# Shaping a nanobody against a SWIM-type domain-containing protein

A phenylalanine projects from a helix of the target, a SWIM-type domain-containing protein from Brachionus. Leucines and a second phenylalanine extend this hydrophobic patch, and charged residues line its rim. The binder is a nanobody of 122 residues.

Target sequence: MNISSNISNQLFLKELEANLLEQLKLTYQTDQIINDDLLESLYFIYKSPLLEVLNQIDKYDQQEQQKQPGQPPSEPLVSIVKCDKRFIYQVKGSFNYYLFDKINFCTCSSFKYNVLHKAEYIYCKHMIMIKLLTAMNRVPVREVKENELFELIKHIQ

Starting nanobody: QVQLVESGGGSVQPGGSLRLSCVVSGYTVSIAAVGWFRQVPGKGLEWVSGIIPRLDVTYYADSVKGRFTISQDNAKNTVYLQMNSLKPEDTAMYYCAAAGDDDDDGSPTAYWGKGTQVTVSS

Backbone model:
Amino acid sequence: MNISSNISNQLFLKELEANLLEQLKLTYQTDQIINDDLLESLYFIYKSPLLEVLNQIDKYDQQEQQKQPGQPPSEPLVSIVKCDKRFIYQVKGSFNYYLFDKINFCTCSSFKYNVLHKAEYIYCKHMIMIKLLTAMNRVPVREVKENELFELIKHIQ
Amino acid sequence: QVQLVESGGGSVQPGGSLRLSCVVSGYTVSIAAVGWFRQVPGKGLEWVSGIIPRLDVTYYADSVKGRFTISQDNAKNTVYLQMNSLKPEDTAMYYCAAAGDDDDDGSPTAYWGKGTQVTVSS
Repeated sequence: MNISSNISNQLFLKELEANLLEQLKLTYQTDQIINDDLLESLYFIYKSPLLEVLNQIDKYDQQEQQKQPGQPPSEPLVSIVKCDKRFIYQVKGSFNYYLFDKINFCTCSSFKYNVLHKAEYIYCKHMIMIKLLTAMNRVPVREVKENELFELIKHIQ
Repeated sequence: QVQLVESGGGSVQPGGSLRLSCVVSGYTVSIAAVGWFRQVPGKGLEWVSGIIPRLDVTYYADSVKGRFTISQDNAKNTVYLQMNSLKPEDTAMYYCAAAGDDDDDGSPTAYWGKGTQVTVSS
């Protein structure tokens, strides 16, 4: 039988990823940390882009911990921009990146080169950031008017 | 080179039980995950159950929760699928797959067994 195809492997890895993200959700709610065994399992899927994401989360958390009383929190690393039932993700960076709700495409150069062209990684760091922070319940929602959402969607192309 | 051999399939009446085995061999690194999948001829591959050995976590498709149990025996490099309360719709070719970390390239890969037939009929 010839079951070892790209489609079959994608199905296996998708189910594994979903379970790992569910484990992250459950354990992070309790411990507010990501245990080492879970990180090693996530690394199997995400590879080196995961390390950059974790570093960015750590830096964000260190900056928030160093703030004086009364200082407002920093802009979230990831937020949902929503109007009615439609939404996109906003990922903070030197400039913001915007991704659709299914998180299956990104316009960044790493996605184009390392995911689509070289097939070296399954996801770029922006996609991974959304997935991890969603599981960690760290993606706030920002309600906007329809015209603002439409203008942001234009940037996804 | 990773090799997987399934066994334990067969024919059983509805309500019966079978235990599938998947023996994993041919590599020195830990298995990142093992999964069971099934396929009815002419239909797509359906995920059934998985285990993440490092975390000792088991997970199941909704259609088999409460009836199937995945487990591991690390001394034998074997993963089991205990299938209880079998139904005619469980009839399929069952495959195990293992995610091995044999290669440091970017894309993770999976290795598949040849499958074992399970038939549930009166």

Numbering is sequential along each chain and follows no antibody scheme. Every structure and every effect on binding described here is computed rather than measured. Each round mutates the running best, initially the starting nanobody, and is compared with it.

## Round 1: A to Y at position 97, A to R at position 99

These CDR3 mutations are predicted to be strongly deleterious and are discarded. Both alanines lie against target F12, and A99 also meets target F44. The variant has no reliable pose, perhaps because large side chains crowd these rings, but neither mutation can be singled out.

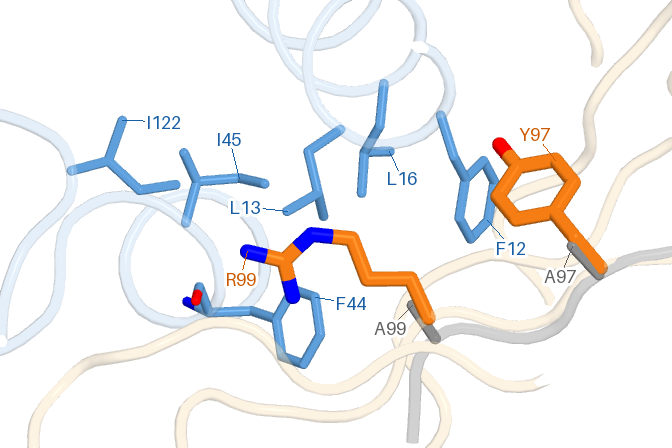
A to Y at position 97 and A to R at position 99, overlaid on the earlier pose near target F12 and F44, with old side chains gray, new ones orange and target residues blue. Each close-up shows one of several predicted models, with close polar atoms joined by dashes; the text follows the consensus of the predictions, so the two can differ.

## Round 2: S to R at position 107

Predicted binding is improved, and this CDR3 variant becomes the running best. The serine hydrogen-bonds to the backbone of target A119, whereas the arginine only grazes target K47, A119 and E120. Neighboring binder P108 gains contact with target K47. A positive charge near E120 may help, although no salt bridge appears.

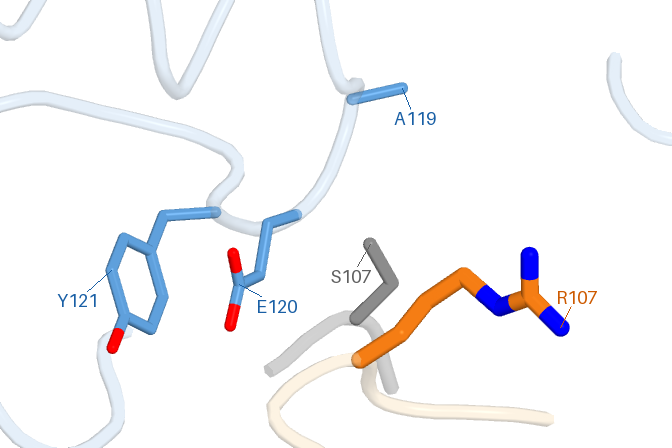
S to R at position 107, beside target A119, E120 and Y121.

## Round 3: G to L at position 35, L to I at position 55

The pair is predicted to impair binding severely and is dropped. G35 in CDR1 lightly touches target F12, while L55 in CDR2 rests on target D37 and L38. No dependable pose emerges. Added bulk at 35 or altered branching at 55 could be responsible.

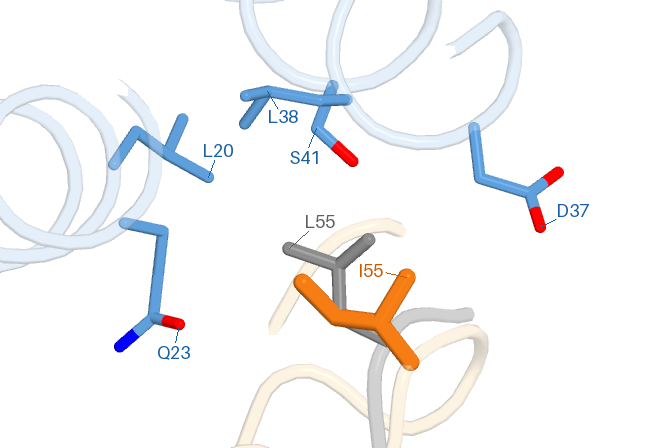
L to I at position 55, overlaid on the earlier pose near target D37 and L38.

## Round 4: A to Q at position 32

This CDR1 mutation is predicted to be deleterious, so alanine stays. Both side chains contact target F44. The longer, polar glutamine finds no hydrogen-bond partner on the target and probably suits the aromatic surface less well.

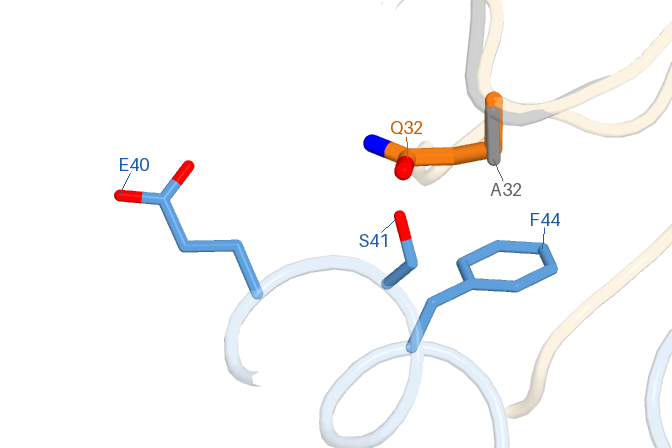
A to Q at position 32, near target E40, S41 and F44.

## Round 5: I to Q at position 52, V to D at position 57

Predicted binding is sharply reduced, and both CDR2 mutations are rejected. I52 covers target L16 and L20, and V57 leans on target Q23. The variant cannot be placed with confidence. Polar replacements plausibly give up hydrophobic packing, though their separate effects are unknown.

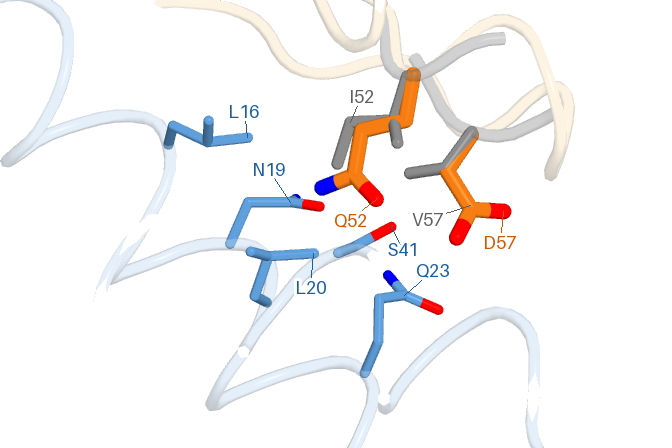
I to Q at position 52 and V to D at position 57, overlaid on the earlier pose near target L16, L20 and Q23.

## Round 6: A to T at position 98, P to G at position 108

These CDR3 mutations are predicted to be highly deleterious and are not kept. A98 only brushes target F12, but P108 nestles among target L13, F44, K47 and I122. The variant's pose is uncertain. Glycine removes the proline ring and may loosen the loop, while threonine could disturb nearby packing.

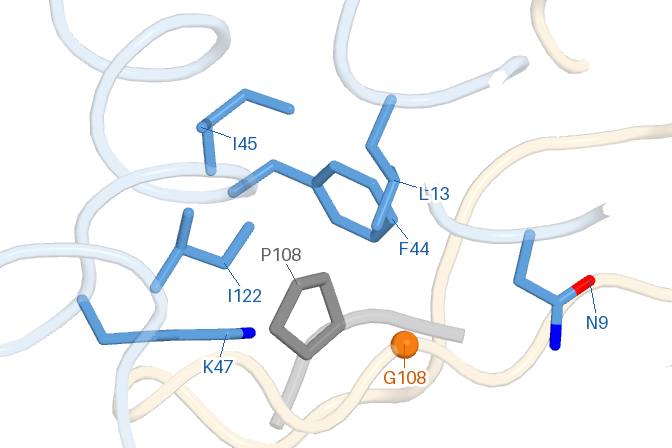
P to G at position 108, overlaid on the earlier pose near target L13, F44, K47 and I122.

## Round 7: P to L at position 53, R to K at position 54

This CDR2 pair is predicted to improve binding and joins the running best. Neither residue at 53 makes lasting contact with the target. R54 lies against target D37 and E40, but the salt bridge to E40 seen in the starting model is absent from the preceding best. K54 keeps both contacts and forms that bridge. The charge pairing may explain the gain, as may a change in loop shape from replacing proline.

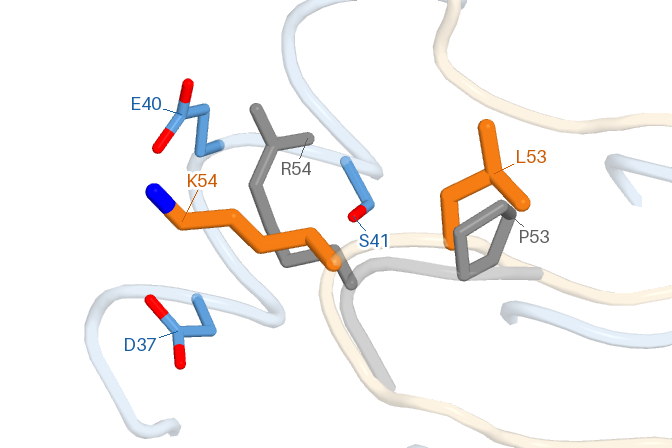
P to L at position 53 and R to K at position 54, near target D37 and E40.

## Round 8: D to L at position 101

Predicted binding is reduced, and CDR3 retains its aspartate. D101 contacts target F44 and forms a salt bridge with target K47. Leucine preserves only the F44 contact, suggesting that extra hydrophobicity does not compensate for the lost charge pair.

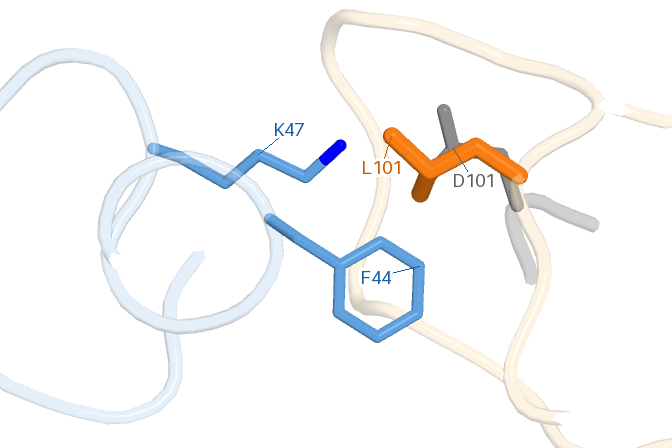
D to L at position 101, beside target F44 and K47.

## Round 9: A to F at position 99, R to F at position 107

The two CDR3 mutations are predicted to impair binding greatly and are discarded. Where A99 meets target F12 and F44, F99 meets target F12, L13 and L16. F107 contacts target A119 but lacks the backbone hydrogen bond to it and the contact with target E120 that R107 has by now acquired.

The pose shifts, separating binder I52, P108 and A110 from target L16, F44 and N9, respectively. A ring at 99 may wedge the surfaces apart, but the loss of arginine could also contribute.

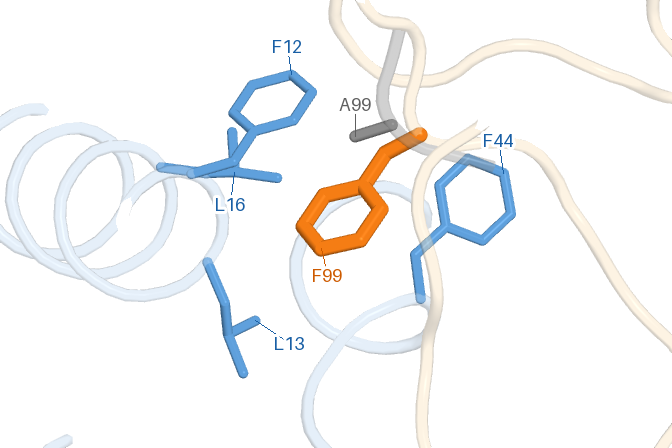
A to F at position 99, among target F12, L13, L16 and F44.

## Round 10: A to V at position 33

This CDR1 mutation is predicted to be strongly deleterious, so it is dropped. A33 sits against target L16, and the valine variant yields no trustworthy pose. So large an effect from two added methyl groups suggests very little spare room.

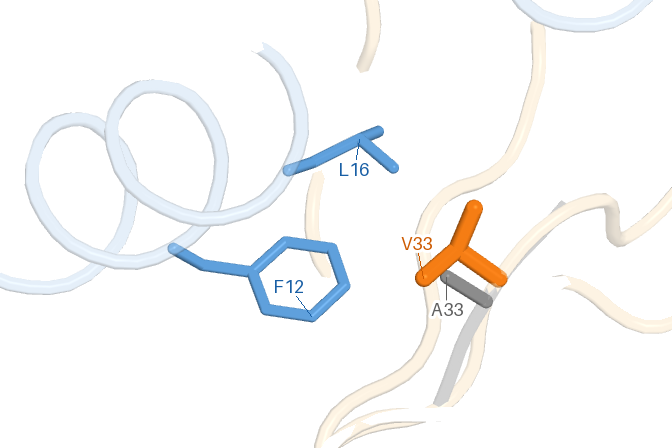
A to V at position 33, overlaid on the earlier pose near target F12 and L16.

## Round 11: A to G at position 33, D to P at position 103

Together these mutations are predicted to be beneficial, and both enter the running best. G33 gives up alanine's contact with target L16 and just grazes target F12, while binder I52 trades target L16 for N19. Position 103 in CDR3 has no persistent target contact before or after. Glycine may relieve crowding, consistent with the valine result, or proline may stiffen the loop.

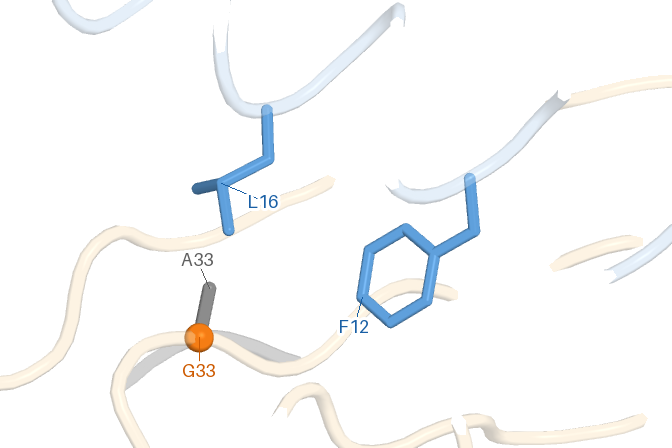
A to G at position 33, near target F12 and L16.

## Round 12: Y to L at position 59, A to L at position 97

Predicted binding is greatly reduced, and neither mutation is retained. Position 59 in CDR2 still contacts target N19, position 97 still contacts target F12, and binder I52 regains target L16. These contacts do not explain the decline. As in round 1, enlarging 97 accompanies a poor prediction, but again it is not tested alone.

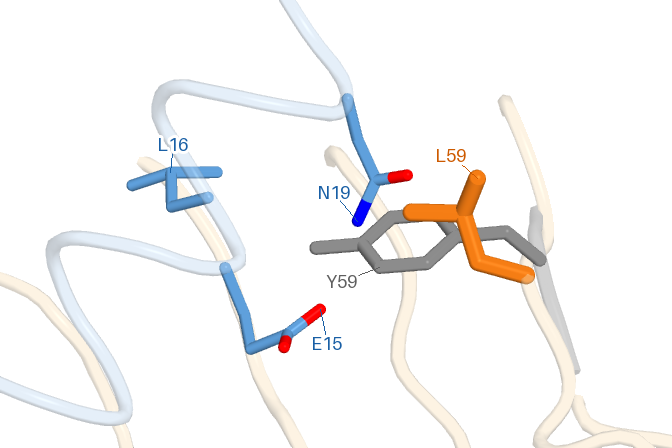
Y to L at position 59, near target E15, L16 and N19.

## Round 13: G to E at position 106

This CDR3 mutation is predicted to impair binding, so glycine remains. The G106 backbone hydrogen-bonds to target K47, whereas glutamate makes only glancing contact despite its complementary charge. Binder P108 also loses K47, although binder A110 gains target F12. Glycine probably permits a backbone shape that glutamate disfavors.

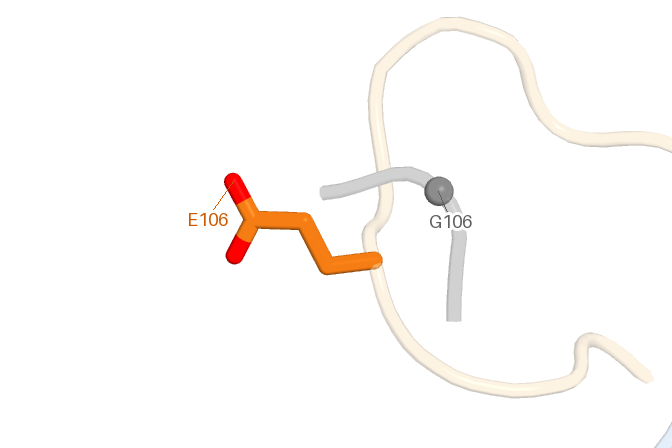
G to E at position 106, with no target residue close enough to be drawn.

## Round 14: V to F at position 34, A to L at position 110

The combination is predicted to be deleterious and is set aside. Position 34 in CDR1 only skims target F12 with either residue. In CDR3, L110 keeps alanine's contact with target N9 and adds F12. Binder W47, I52 and L55 also gain contacts, but binder A97 loses target F12 and binder W112 loses its hydrogen bond to target N9. The added bulk seems to disrupt better interactions than it creates.

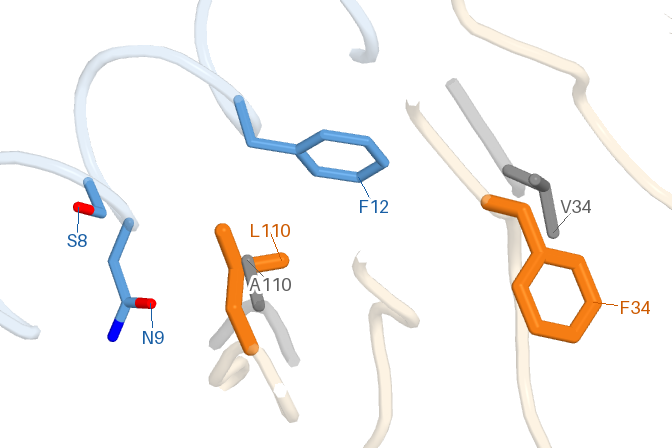
V to F at position 34 and A to L at position 110, near target S8, N9 and F12.

## Round 15: G to L at position 35, D to A at position 101

Predicted binding is markedly reduced, and the running best stands. Unlike glycine, L35 presses against target F12, E15 and L16. A101 loses the salt bridge to target K47 and scarcely reaches target F44. Binder F37, L45 and Y59 gain interactions, but binder R107, P108 and A110 lose target E120, K47 and N9, respectively. Both crowding and the missing charge may matter, in keeping with rounds 3 and 8.

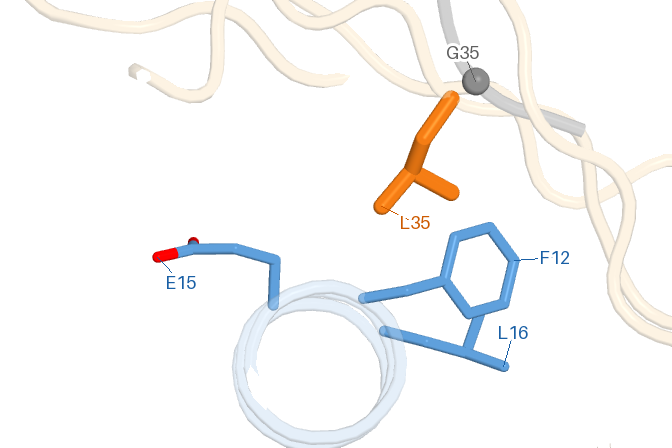
G to L at position 35, against target F12, E15 and L16.

## Round 16: P to G at position 108

On its own, this mutation is predicted to impair binding, and proline is kept. Close packing with target L13, F44, K47 and I122 dwindles to faint contact with the first three. New contacts from binder L45 and A110 apparently do not compensate. The decline is milder than in round 6, hinting that T98 added to that loss, although the backgrounds differ.

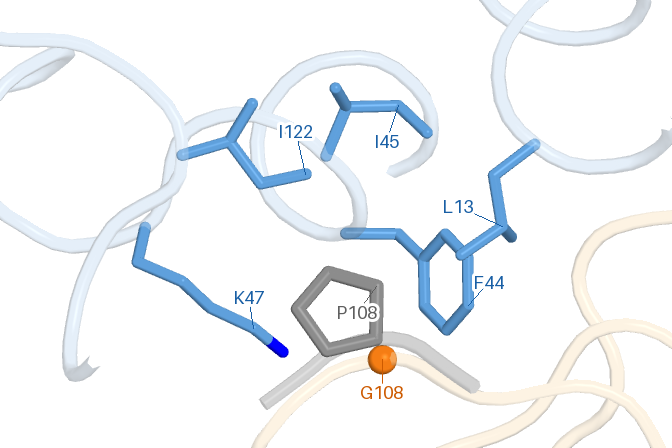
P to G at position 108, among target L13, F44, K47 and I122.

## What the target wants from a binder

The best design comes from round 11 and carries G33, L53, K54, P103 and R107. Its modelled interface is confident, and its predicted binding is greatly improved over the start.

Final nanobody: QVQLVESGGGSVQPGGSLRLSCVVSGYTVSIAGVGWFRQVPGKGLEWVSGIILKLDVTYYADSVKGRFTISQDNAKNTVYLQMNSLKPEDTAMYYCAAAGDDPDDGRPTAYWGKGTQVTVSS

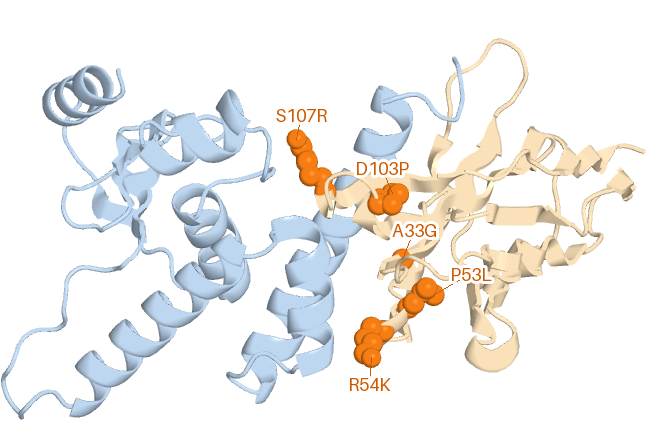
The final complex, with the target pale blue, the binder pale orange and side chains that differ from the start as orange spheres.

The predictions favor small binder residues around target F12, L16 and F44. The evidence is direct at positions 32 and 33, and comes only from paired mutations for G35, A97, A99 and A110. Hydrophobic binder residues surround this center: P108 fits among target L13, F44 and I122, I52 covers target L20, and L55 meets target L38. The untested framework residues F37, L45, W47, Y95 and W112 lie along the target's N-terminal stretch, where W112 hydrogen-bonds to N9.

At the rim, the predictions favor specific polar partners from the binder: K54 for target E40, D101 and the G106 backbone for target K47, and R107 beside target A119 and E120. They argue against adding bulk at the center, making I52 and V57 polar together, removing the charge at 101, or giving up G106 or P108.